A lone tryptophan sits on a strand of the target, an SH3b domain-containing protein from Acidaminococcus. Beside it lies a largely nonpolar patch, against which an 87-residue minibinder lays its first two helices. Structures and binding changes alike come from a model's prediction of each interface, and none is measured.

Target sequence: MIMALTALFTVMGSTFLPRLEAAALTTEQRYHQSRIVMMTTQDNAVLLAEPNKDALVMGYYPKGTLFVPINQSRNETEGKTYNLVIRFDGAVGWLVSDTVVLGKR

Starting binder: DEIFSPREAIQLVITALKNMLKNGIYSRHILEALIEMLKKIFSDNPEDSRILRRLVERLESPPDNDPDGIRRDIKRLIDFLRDILRR

Backbone model:
């Protein structure tokens, strides 16, 4: 997979690791060092099936819930950005940017 | 500019797809976003990209009157992704 070589370049806690040396790191090591997460900033954060306010609710989450962001979509009608996020348990959906902050583990 | 490796991304997609099968909620917007992500992952591998596109064709354009088709197609996609991870 050509993408694996590119992903191994992702400076997992060190900006100076060359791409070839990073190929030796385990998936778990890379996951723990370089993962960017989103944390909900309010109770009842709404996980949505679509990137809009009227979408089916997939779930409600308390403040401080962690998600892995995997994509974004801009809703021009609402003037808002939605983040496609996933949890380790497989819950997936859209969170409006107003209810989350980016963090670094 | 990727946050995680392609293998990690594939595993996350598998997890999301399995959750869809478990809860029975099939969002087209989520499926389309996951498929877009997969297409980027395989963009530099023509053979796997070709197989992927065949597998997701019906997910992207579901036929009428095939109510169990989406589950079958998701399972086939999961099987393909698992096979990729075994390489």

At the start, the binder's first helix rests L12 on target I86 and A16 on target V92, while its second helix covers the tryptophan, target W94. Each mutant is made from the baseline, meaning the best design so far, and compared with it. All edits are to the binder.

What does I30V do in the second helix, where the isoleucine lies against target L84, V92 and G93? The mutant is expected to be a weaker binder, and the baseline stays. It cannot be placed reliably on the target, so its contacts are unknown. Valine is one carbon shorter and may leave this nonpolar spot underfilled.

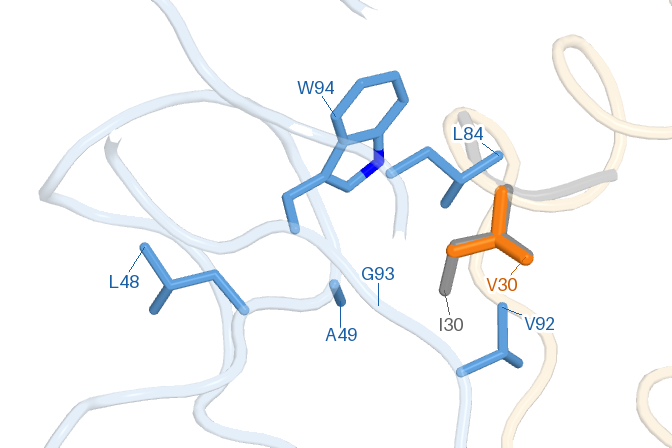
I30V is overlaid on the earlier pose near target L84, V92, G93 and W94, with the old side chain gray, the new one orange and target residues blue. Only one of the repeated predictions is pictured each time, with dashes for its possible hydrogen bonds; the text follows the consensus of the predictions, so the two can differ.

How does A33F fare, given that this second-helix alanine rests on target W94? The modelled interaction gets weaker, so alanine stays. No dependable pose emerges, but a phenyl ring plausibly needs more room than the helix leaves above the tryptophan.

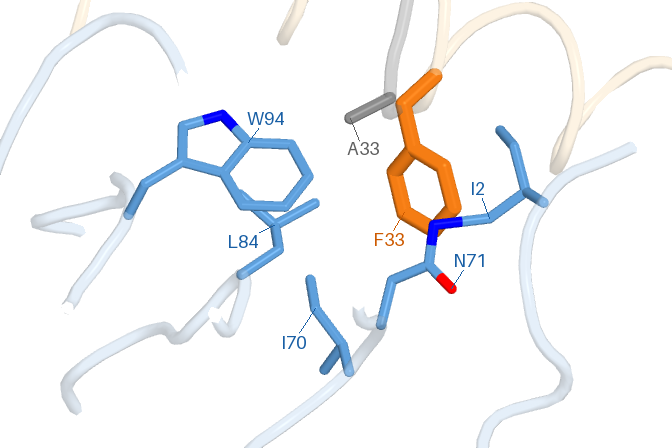
A33F is shown with target I70, N71, L84 and W94.

What about M37Y, farther along that helix, where methionine touches target I70? The modelled interaction gets stronger, and Y37 joins the baseline. Tyrosine still touches I70, but the binder shifts, adding contacts from its L12, A16 and M20 to target V68, I86 and V92, respectively. The stiffer ring may help by seating the first helix more closely.

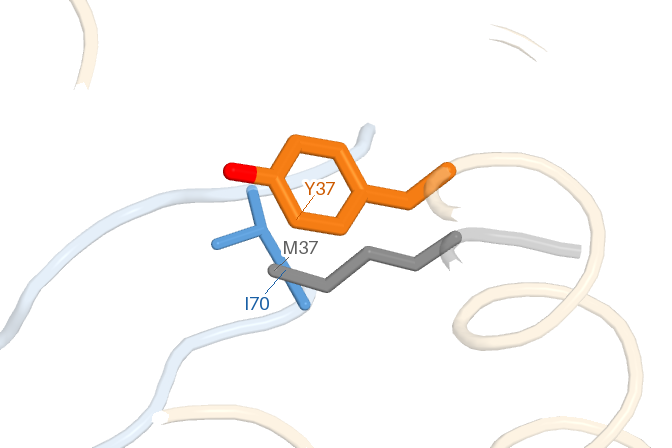
M37Y is shown beside target I70.

Does P6E matter, when this first-helix proline has no lasting contact with the target? The mutant is expected to be a stronger binder and becomes the baseline. Glutamate finds no steady partner either, and as the pose moves, binder F4 leaves target V68. The contacts do not explain the gain, though replacing proline could alter how the helix begins.

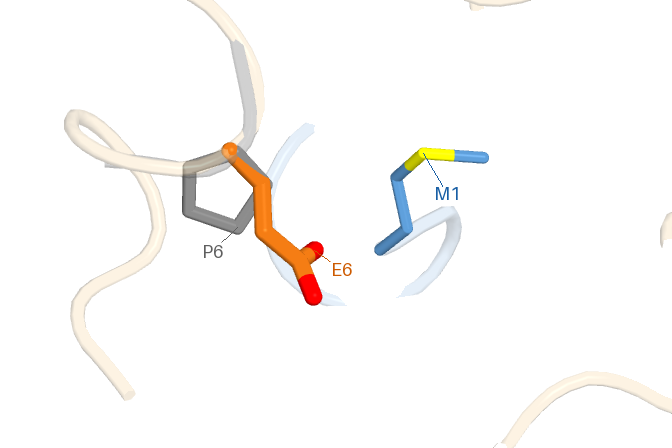
P6E is shown near target M1, with the old binder overlaid on the new pose.

What happens when L12F and I30A come together? In the baseline, L12 meets target V68 and I86, while I30 meets target A49, L84, V92 and G93. The modelled interaction gets much weaker, and neither edit is kept. The pose is uncertain. Phenylalanine might crowd the first helix's contact and alanine might leave a hollow under the second, but their effects cannot be separated.

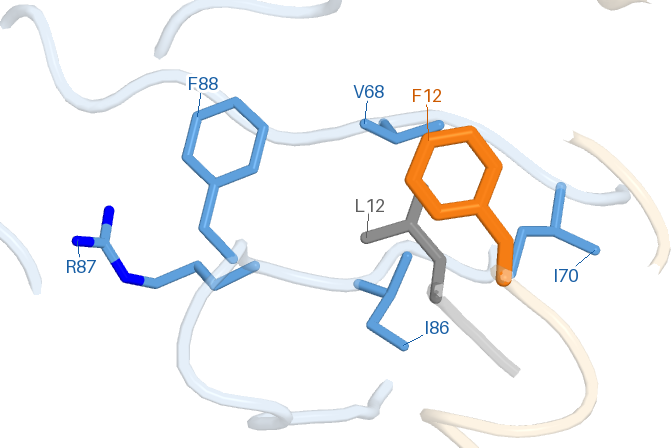
L12F is shown with target V68, I70, I86 and F88.

How does E2D play out at the start of the first helix, where glutamate only grazes target Q33? Predicted binding is about the same, and the baseline keeps E2. Aspartate makes no consistent contact, while a shift returns binder F4 to target V68. Shortening a peripheral side chain while keeping its charge seems to matter little.

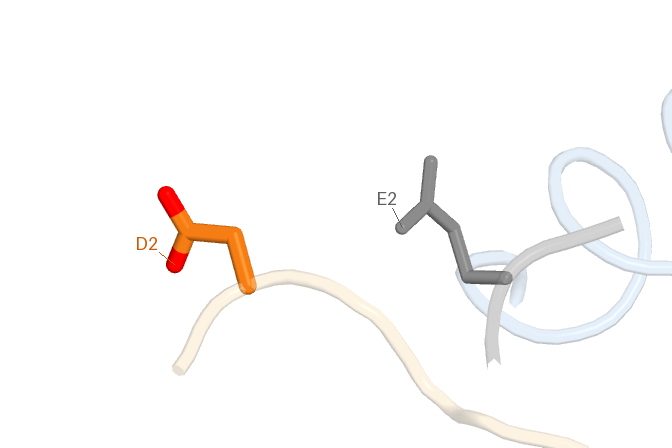
E2D is shown with no target residue near enough to draw.

What follows from I30N, which puts an amide where isoleucine contacts target A49, L84, V92 and G93? This mutant is expected to be a far weaker binder and is set aside. Asparagine forms a hydrogen bond to target W94, but the binder moves. Its E8 loses a salt bridge to target R35, its A16 leaves target V92, and its H29 leaves W94. The new bond is probably poor compensation for lost nonpolar packing.

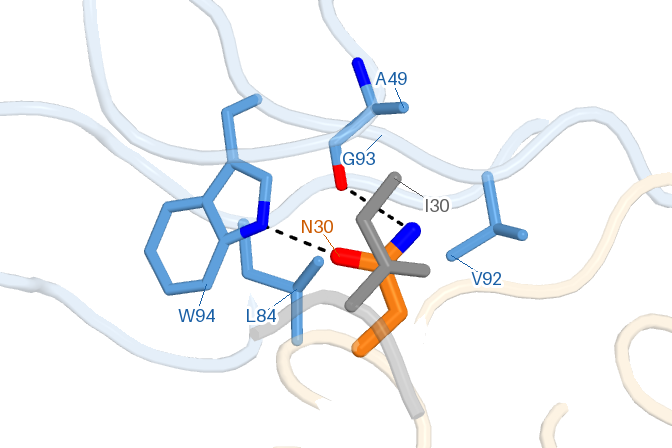
I30N is shown among target A49, L84, V92, G93 and W94.

What do H29Y and R87N do as a pair? H29 in the second helix lies against target E50, P51 and W94, whereas R87, the binder's last residue, has no regular partner. The modelled interaction is essentially unchanged, and neither edit is carried forward. Although the pose shifts, tyrosine touches the same residues as histidine, and asparagine stays free of steady contact. One aromatic ring may simply stand in for another.

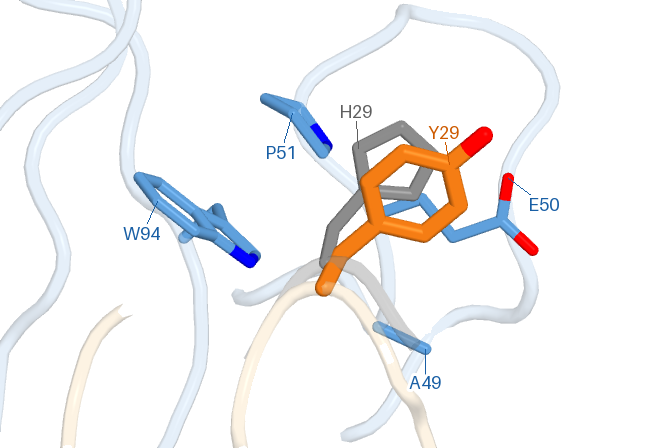
H29Y is shown with target A49, E50, P51 and W94.

And R87H alone, at that same unengaged end of the binder? The modelled interaction gets weaker, so arginine stays. Histidine also makes no lasting contact, but the pose changes and binder E8 loses its salt bridge to target R35. The local contacts offer no explanation.

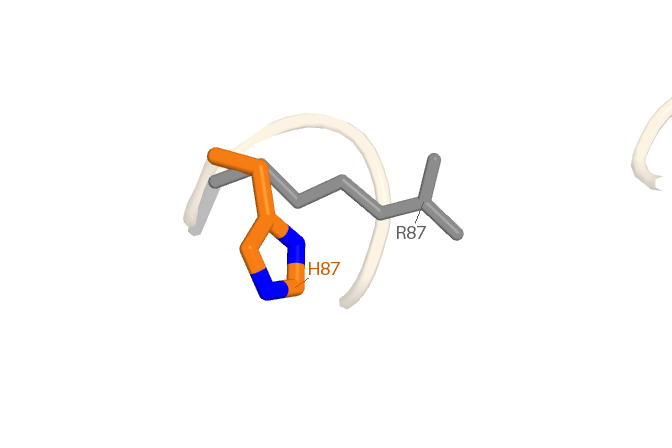
R87H is shown with no target residue in drawing range.

How does I30K fare in place of the isoleucine packed against target A49, L84, V92 and G93? A much weaker binder is expected, and the baseline stands. There is no trustworthy pose to inspect. Burying a charge on a nonpolar patch is usually costly, and the valine and asparagine results likewise suggest a need for isoleucine's bulk and greasy surface.

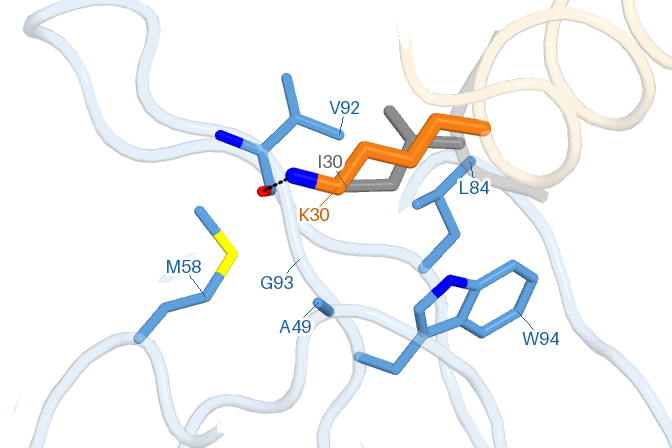
I30K is shown with target A49, M58, L84, V92 and W94.

What comes of E2L, a nonpolar replacement for the glutamate that brushes target Q33? The mutant is expected to be a weaker binder and is dropped. Leucine reaches target I36 in a shifted pose, so a new contact need not mean a gain. Since aspartate is tolerated here, a charged or polar side chain may suit this edge better.

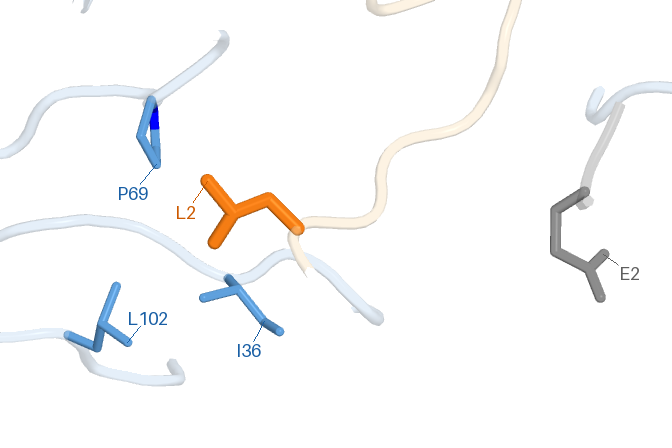
E2L is shown near target I36, P69 and L102.

What does A33L change? In the current baseline, the alanine nestles against target N71, L84 and W94, and its backbone hydrogen-bonds to N71. The modelled interaction gets far weaker, and alanine is retained. Leucine touches the same residues but loses the backbone bond. As the binder shifts, its S27 loses both packing and a hydrogen bond with target A49, and its I30 leaves target G93. Like phenylalanine, leucine probably props the helix away from the surface.

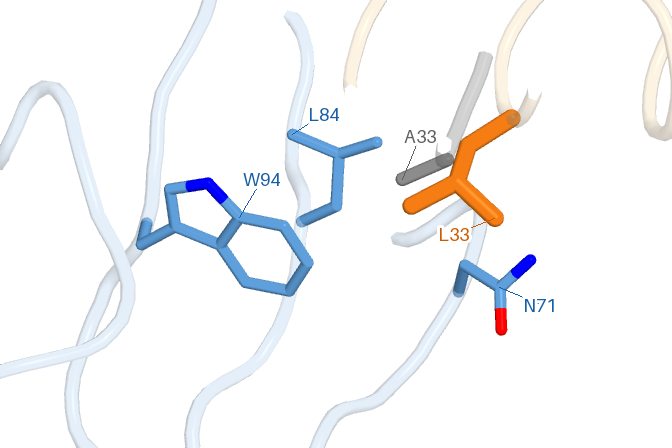
A33L is shown against target N71, L84 and W94.

What about A16L in the first helix, where alanine sits on target I86 and V92? This is expected to be a much weaker binder, so the edit is discarded. The mutant has no reliable placement. A likely reason is that the helix passes close enough to the target's strands to admit a methyl group but little more.

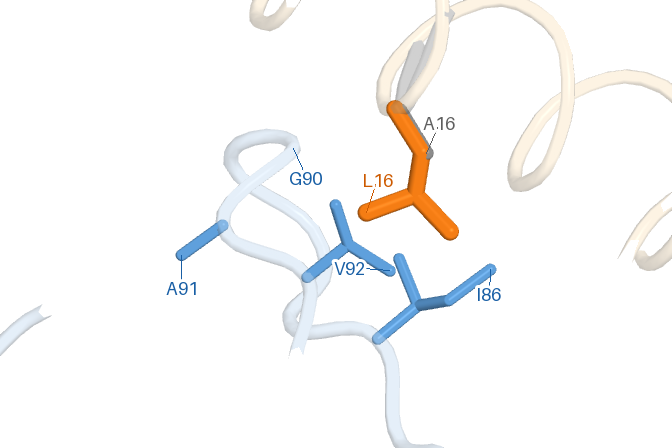
A16L is overlaid on the earlier pose beside target I86, G90, A91 and V92.

How does H29L turn out, replacing the ring that meets target E50, P51 and W94? The modelled interaction weakens sharply, and the baseline is unchanged. Leucine keeps only the contact with E50. The pose also moves, breaking the salt bridge from binder E8 to target R35 and the hydrogen bond from binder E36 to target N71. Leucine offers neither a flat ring nor a polar group, which may leave it ill suited to this partly polar rim.

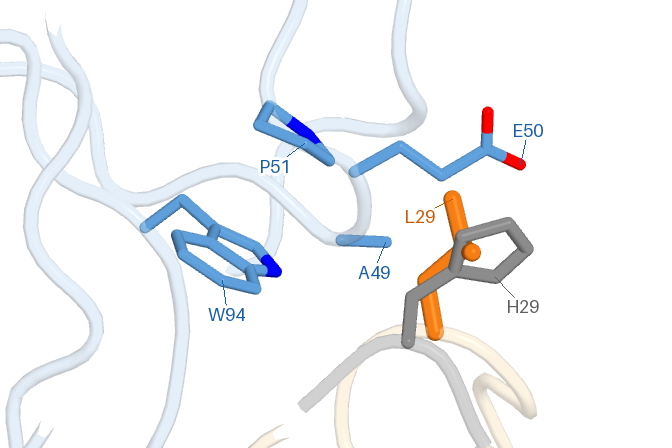
H29L is shown beside target A49, E50, P51 and W94.

What results from combining S5A with H29S? S5 in the first helix has no stable contact, while H29 lies on target E50, P51 and W94. The mutant is expected to be a stronger binder, and both edits enter the baseline. A5 now touches target R30. S29 hydrogen-bonds to target E50, W94 and the backbone of A49, and still lies against W94. In the shifted pose, binder S27 gains a hydrogen bond to E50, though binder E8 loses its salt bridge to target R35. The polar network is a plausible source of the gain, but neither edit is tested alone.

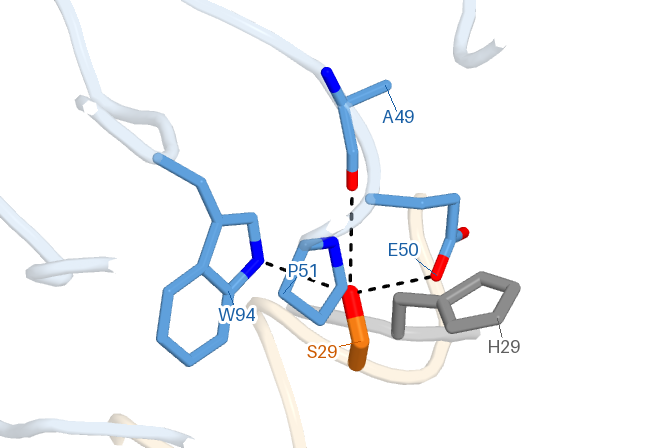
H29S is shown with target A49, E50, P51 and W94.

Does R28K make a difference in the second helix, where arginine just skims target E50? The modelled interaction stays about level, and R28 remains. Lysine skims E50 in the same way, while binder S27 loses its packing against target A49. Either positive side chain seems adequate at this margin.

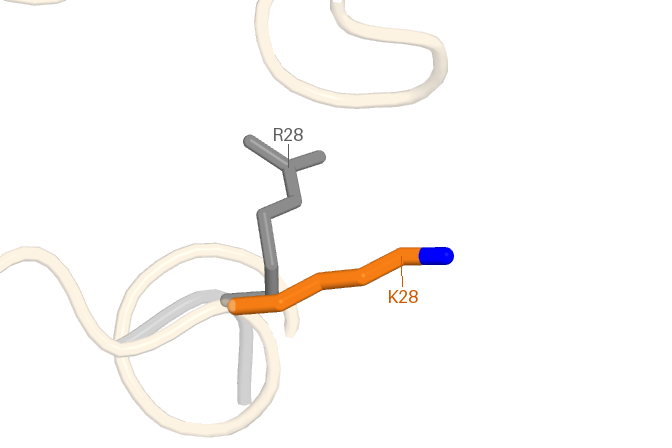
R28K is shown with no target residue close enough to include.

The best design overall carries S5A, P6E, H29S and M37Y. It is expected to be a far stronger binder than the starting design, and its interface is predicted with confidence.

Final binder: DEIFAEREAIQLVITALKNMLKNGIYSRSILEALIEYLKKIFSDNPEDSRILRRLVERLESPPDNDPDGIRRDIKRLIDFLRDILRR

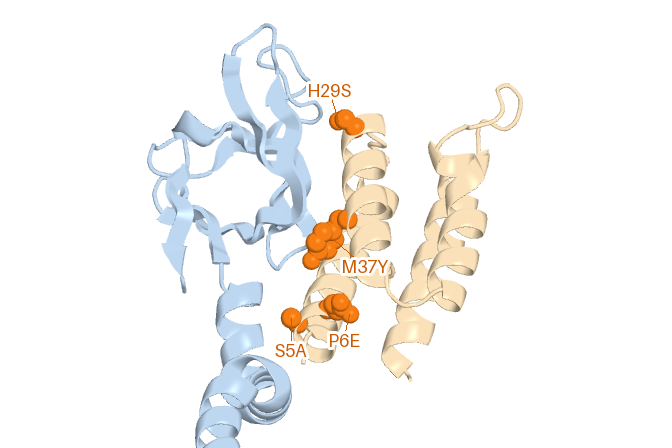
The whole final complex shows the target in pale blue and the binder in pale orange, with side chains that differ from the start as orange spheres.

Against this target, the predictions favor a closely fitted nonpolar core. Binder I30 sits at its center, touching target A49, L84, V92, G93 and W94, and is preferred over the smaller, polar and charged replacements tried. Alanine is favored at binder position 16, over target I86 and V92, and at 33, over target N71, L84 and W94. Tyrosine is preferred to methionine at 37, against target I70, while binder L12 covers target V68 and I86.

At the rim, the predictions favor small hydrogen-bonding side chains, with binder S27 and S29 facing target A49 and E50, although S29 is supported only together with A5. An aromatic ring also appears workable at 29. Near the binder's start, glutamate is favored over proline at 6 and an acidic residue over leucine at 2, for reasons the contacts leave unclear. The changes to avoid, by these predictions, are added bulk at 16 or 33, a smaller or more polar residue at 30, and leucine at 29.